Interviewer: What surface of the target does this binder cover?

Designer: The target is a DUF2482 family protein from Mammaliicoccus. The binder covers a glycine-rich strand and a neighbouring helical surface with many hydrophobic side chains. All structures and changes in binding here are predictions, with nothing measured.

Interviewer: The target sequence is MNLKEMTTEEIIELVGKKRSEIIELIESIHEQTDLDCYGTIIIGVEDKDKKVYAHGGGSGNIIDIAKLYNANDGLMSIANAAFIHKIVTGVNDEQ

The starting 64-residue minibinder is NIGELKFQPTATRTDDGGWKSDLSPEIQKQLDAFLQLLFILSQNPEITSDEAMEKVFEEAMKLQ

Co-folded model of the target and the binder:
Amino acid sequence: MNLKEMTTEEIIELVGKKRSEIIELIESIHEQTDLDCYGTIIIGVEDKDKKVYAHGGGSGNIIDIAKLYNANDGLMSIANAAFIHKIVTGVNDEQ
Amino acid sequence: NIGELKFQPTATRTDDGGWKSDLSPEIQKQLDAFLQLLFILSQNPEITSDEAMEKVFEEAMKLQ
Repeated sequence: MNLKEMTTEEIIELVGKKRSEIIELIESIHEQTDLDCYGTIIIGVEDKDKKVYAHGGGSGNIIDIAKLYNANDGLMSIANAAFIHKIVTGVNDEQ
Repeated sequence: NIGELKFQPTATRTDDGGWKSDLSPEIQKQLDAFLQLLFILSQNPEITSDEAMEKVFEEAMKLQ
């Protein structure tokens, strides 16, 4: 697969596919082996017109995942910034 | 079980600065509660047991 020959839409879809493959792998490891496997992923893609696509995902127990964030001050700071942003901007709910 | 997650949405930023997503409302509620859990943990380092974290998450779910 040659990225230079792909359209923007094809690249965005490829990223989403790879994200989904990782989430399914995490779930499969947890379900089919003796290993506990859990996590989250978020990937942003911005095109030349400044349109942003976000592929997110997660699999596992939320307390286990929270411990991963709690073990890393950088990840925790990012999560707290997102929470504060959501609180500040969430006053108007049109949906 | 409470807090068992499986999700893989794609979201696109809209022209008005918001997001359009295929995430179900039920999963969105859990993710909102998760962010609140992380914030509480960051402010309360004495909360370290799974049971205590589960109680915090359950309370956050009620507020969504």

How do they meet?

Designer: The binder's first strand and the loop before it make backbone hydrogen bonds along the target from V52 to I62. Its first helix lies against target residues including A66, Y69, M76 and F83, and its second meets I62, I63 and K67. This design is our first baseline, the best so far, against which each step is compared.

Interviewer: What does F57→M do in the binder's second helix?

Designer: It ranks far worse. F57 rests against target I62, and with methionine the binder cannot be placed reliably. The ring may help brace the helix against that hydrophobic patch, though there are no trustworthy new contacts to compare. F57 stays.

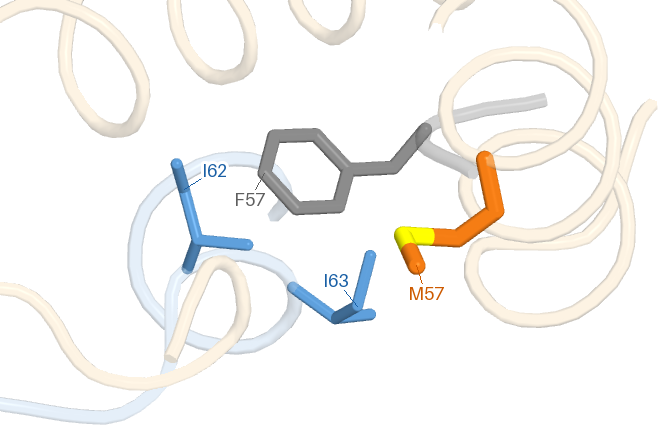
F57→M is overlaid on the earlier pose near target I62 and I63, with the old side chain gray, the new one orange and target residues blue. Each close-up shows one of several predicted models, with close polar atoms joined by dashes; some don't hold up in repeat predictions, and the text doesn't count them.

Interviewer: And F7→L + E54→Y?

Designer: Predicted binding is reduced, so neither is kept. Leucine preserves the backbone bond to target G58 but covers only G57, where phenylalanine covers both. Binder Y54 still touches target I63 and adds a hydrogen bond to N61. Glycines leave a flat surface that may suit a ring, but either substitution could be responsible.

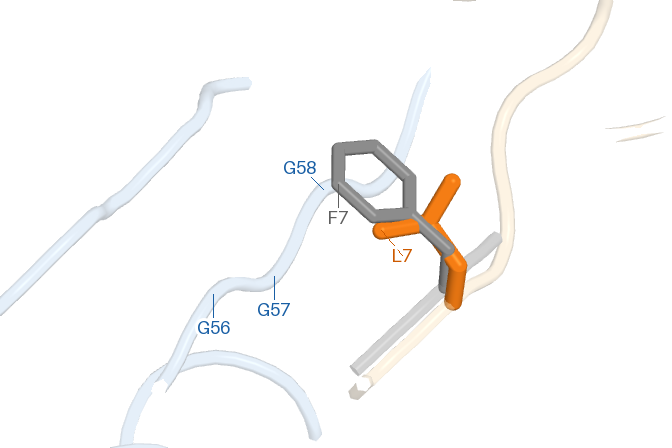
F7→L is shown beside target G56, G57 and G58.

Interviewer: How does F7→I + L38→M fare?

Designer: This pair ranks worse and is dropped. Binder I7 keeps its backbone bond and contact with target G58 but leaves G57. Binder M38 adds target A79 to leucine's contacts with A66, Y69 and M76. Elsewhere, binder T10 loses its hydrogen bond to target R19. Losing the ring is again a plausible cause, but it is not isolated.

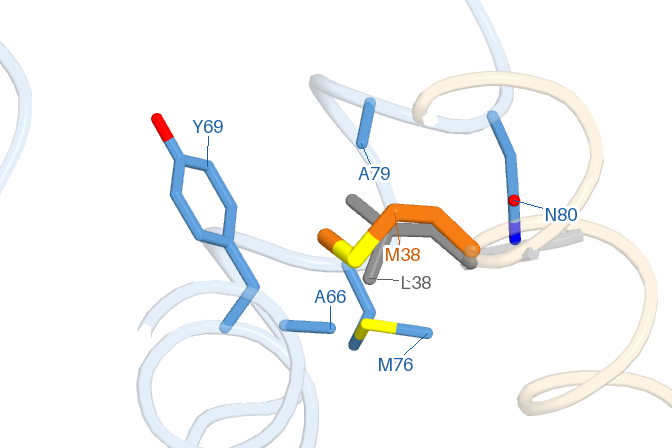
L38→M is shown among target A66, Y69, M76 and A79.

Interviewer: What about K6→R on the first strand?

Designer: Predicted binding is essentially unchanged. Both side chains are long and positive, and each forms a salt bridge with target E27, so arginine seems to do the same job. The baseline keeps lysine.

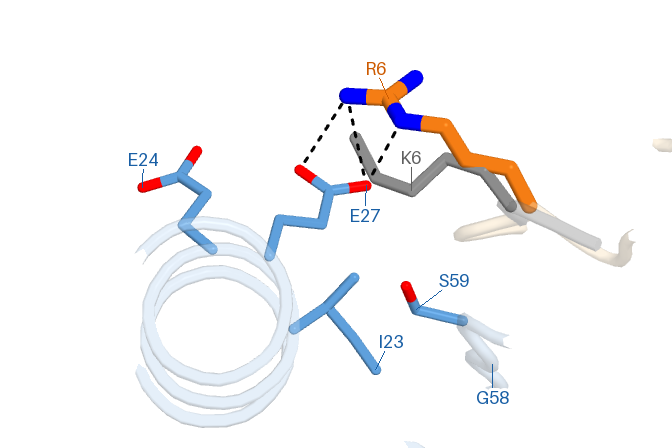
K6→R appears near target E24, E27 and G58.

Interviewer: What happens with Q8→K?

Designer: It ranks about level. Like glutamine, lysine lies against target R19, S20 and I23, but it trades a hydrogen bond to S20 for a salt bridge with E24. The exchange may be roughly even, and Q8 remains.

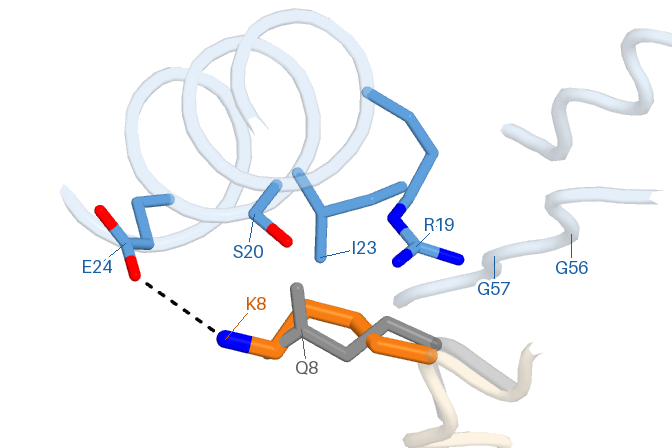
Q8→K is shown with target R19, S20, I23 and E24.

Interviewer: And the combination Q8→K + L35→F?

Designer: The predicted effect is neutral, and neither is adopted. Lysine makes the same trade. On the first helix, binder F35 reaches target A79 as well as F83, while binder D32 and S42 lose contact with target K86 and M76, respectively. Gains and losses may cancel.

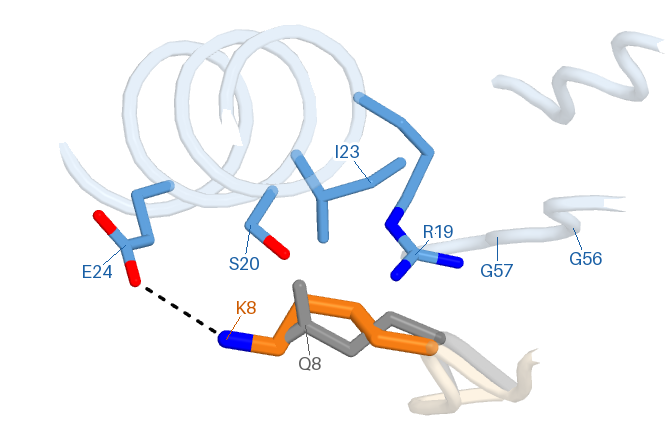
Q8→K from this pair is drawn beside target R19, S20, I23 and E24.

Interviewer: What comes of L38→M + F39→L, both in that helix?

Designer: The predicted effect is negative, so the baseline stands. Methionine again reaches target A79, and binder L39 stays against target F83 while gaining a backbone hydrogen bond to N80. Binder S42 slips from target M76, but that also happens in the neutral step just before. The contacts do not clearly explain the decline.

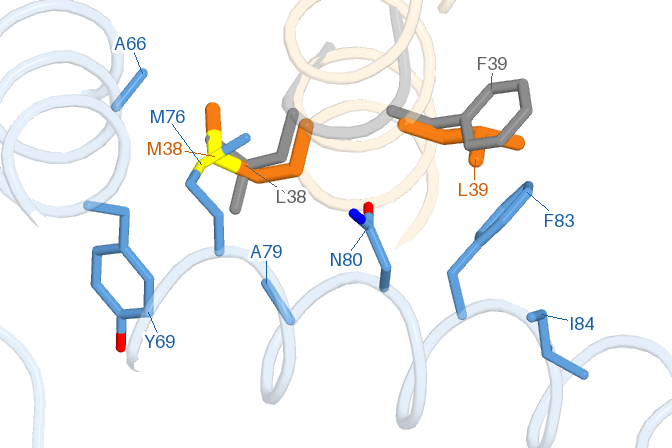
L38→M + F39→L is shown against target Y69, M76, A79, N80 and F83.

Interviewer: How about G3→F + T14→I?

Designer: Predicted binding is greatly improved, and both enter the baseline. In the binder's opening loop, F3 keeps glycine's backbone bond to target I62 and now settles against I63. Position 14, on the first strand, has no steady target contact before or after. Covering hydrophobic I63 is the visible explanation, although isoleucine might also stabilize the strand, and their contributions cannot be separated.

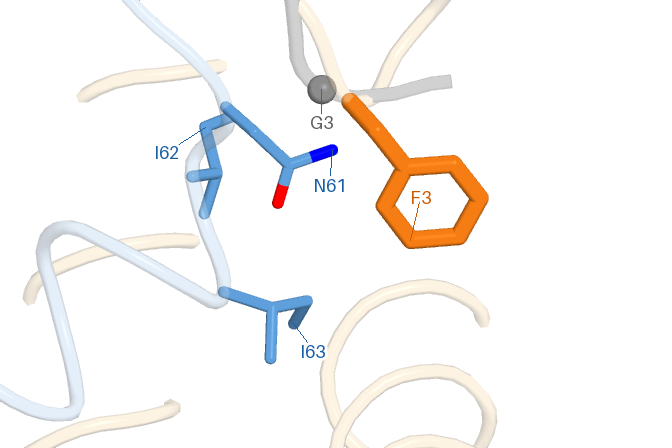
G3→F is shown beside target N61, I62 and I63.

Interviewer: What does K6→R do on this baseline?

Designer: It ranks about the same and is not retained. Here lysine only grazes target E27 and G58, while arginine forms a salt bridge with E27. However, binder P9 loses its backbone bond to target G56, and binder T10 loses its hold on target H55, possibly offsetting the gain.

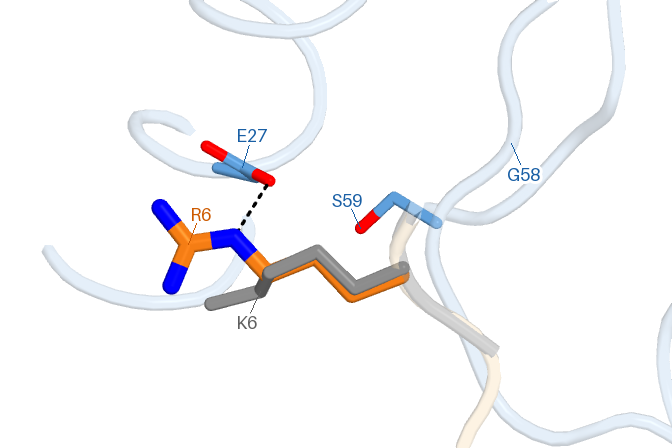
K6→R is drawn with target E27, G58 and S59.

Interviewer: And P9→Y, in the middle of that strand?

Designer: It ranks better, and Y9 joins the baseline. Tyrosine has the same modelled contacts as proline, lying against target G56 with backbone hydrogen bonds to G56 and R19. Nearby, binder Q8 gains a hydrogen bond to target R19, while binder T10 loses one to target H55. Contacts alone leave the gain unexplained, but tyrosine generally fits a strand better than proline does.

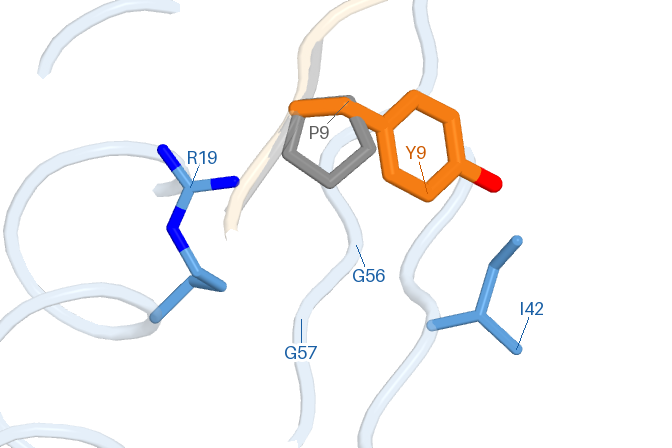
P9→Y appears among target R19, I42, G56 and G57.

Interviewer: What is the result of A11→D + F34→E?

Designer: Predicted binding is sharply reduced, and both are discarded. In the baseline, binder A11 pairs its backbone with target A54, and binder F34 nestles among target I62, I65, A66 and Y69. The variant has no dependable bound arrangement. Burying glutamate may be costly, and aspartate may disturb the strand; either or both could matter.

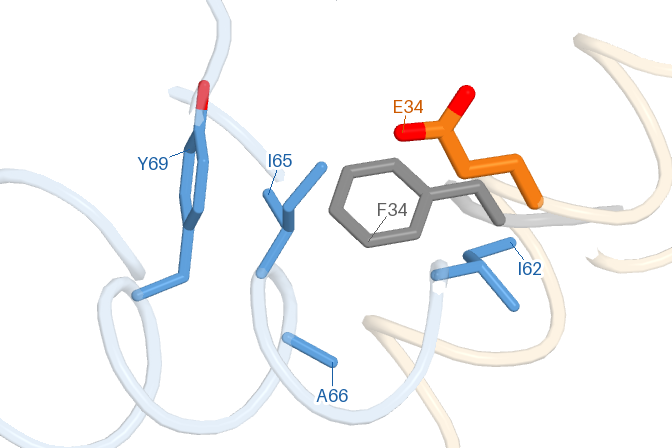
F34→E is shown with target I62, I65, A66 and Y69.

Interviewer: What about S42→G in the first helix?

Designer: The ranking hardly moves. Serine's hydrogen bond to target N80 disappears, and glycine merely brushes M76, which suggests that this bond contributes little. The baseline keeps S42.

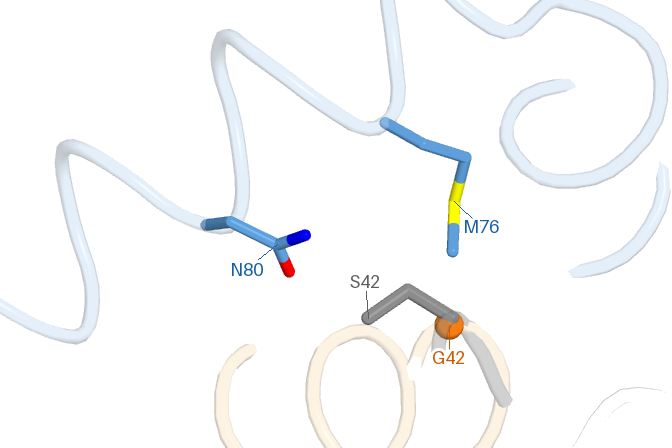
S42→G is shown near target M76 and N80.

Interviewer: And F34→A alone?

Designer: Predicted binding is about unchanged. Alanine gives up the ring's contacts with target I65, A66 and Y69 and scarcely reaches I62, so the contacts do not account for this tolerance. It suggests that A11→D + F34→E suffers from something beyond losing the ring. F34 is retained.

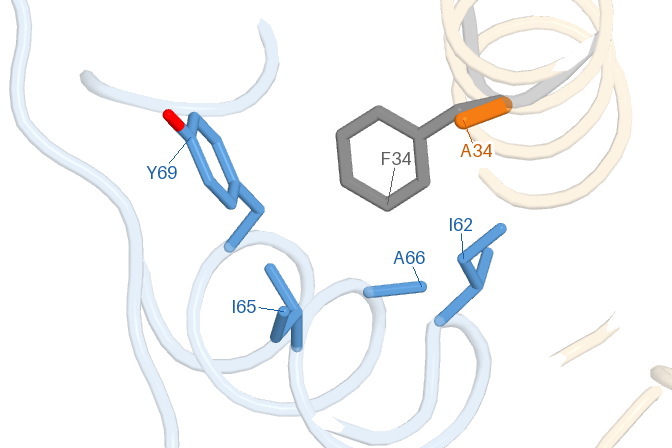
F34→A is drawn among target I62, I65, A66 and Y69.

Interviewer: How does E4→Q + Q8→M compare?

Designer: Its predicted effect is neutral, and neither carries forward. Binder position 4 only skims target G60 and N61 with either residue. Methionine loses glutamine's hydrogen bonds to target R19 and S20 but still lies along both and I23, so those bonds appear dispensable.

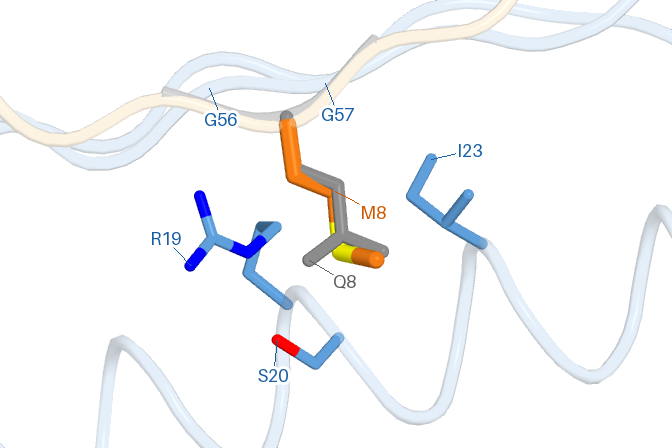
Q8→M is shown beside target R19, S20 and I23.

Interviewer: What follows from S42→H + M53→N?

Designer: The design ranks far worse and is set aside. Histidine exchanges the hydrogen bond to target N80 for contact with M76. In the second helix, asparagine keeps methionine's contact with target I63 but loses K67. Binder F3 also shifts from target I63 to I62, and the first helix loses contacts at target F83 and K86. Added bulk at 42 or a shorter, polar residue at 53 may reseat the helices.

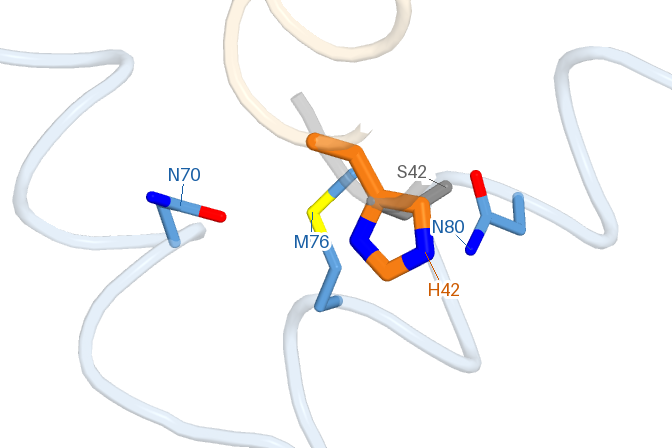
S42→H appears near target N70, M76 and N80.

Interviewer: And Q8→Y + L37→Q?

Designer: The predicted effect is negative, so neither is kept. Tyrosine rests on target R19, S20 and I23 without glutamine's hydrogen bonds, much as the tolerated methionine does. Binder position 37 stays at the fringe of target I62, I63 and A66. The contacts reveal no clear cause; the ring may fit poorly, or glutamine may weaken the binder's own hydrophobic packing.

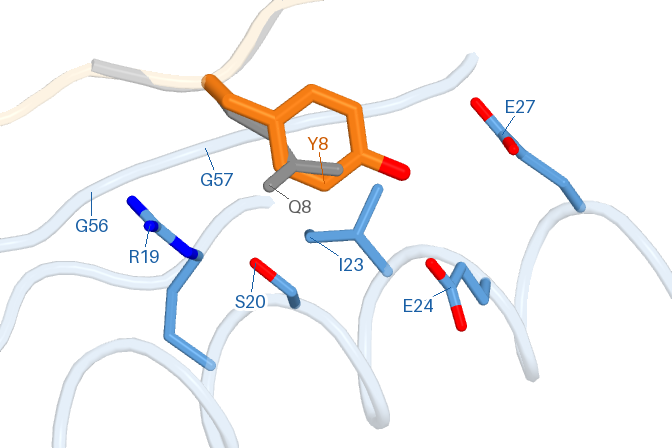
Q8→Y is shown with target R19, S20, I23 and E24.

Interviewer: Which design is best overall?

Designer: The one carrying G3→F + P9→Y + T14→I, which ranks far better than the start. Its sequence is NIFELKFQYTATRIDDGGWKSDLSPEIQKQLDAFLQLLFILSQNPEITSDEAMEKVFEEAMKLQ

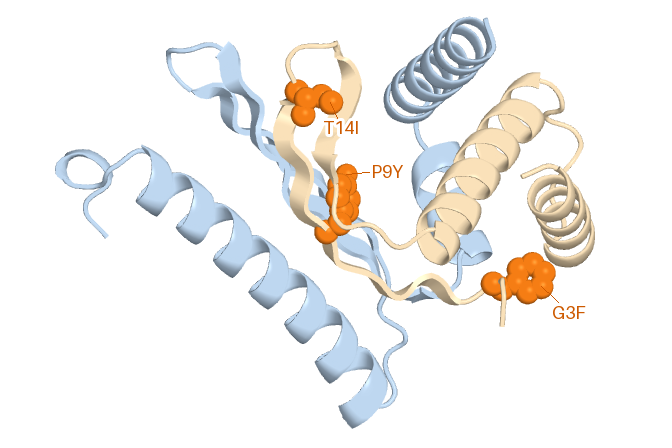
The whole final complex shows the target in pale blue and the binder in pale orange, with side chains that differ from the start as orange spheres.

Interviewer: So what does this target want from a binder?

Designer: The predictions favor backbone pairing along target V52 to I62, through binder positions 3, 5, 7, 9, 11 and 13. They prefer tyrosine to proline at 9, and favor F3 against target I63 together with I14. A ring at binder 7 appears to suit the target's glycines, though its replacements come only in pairs.

On the helical surface, they favor hydrophobic cover: binder F57 on target I62, binder M53 on target I63 and K67, and binder L38 and F39 across target A66, Y69, M76 and F83. Of these, only F57 is tested alone. There is latitude in the binder for arginine at 6, lysine or methionine at 8, alanine at 34 and glycine at 42, and added salt bridges bring no clear predicted gain.

The predictions most strongly disfavor methionine at binder 57, acidic residues at 11 and 34 together, and histidine at 42 combined with asparagine at 53.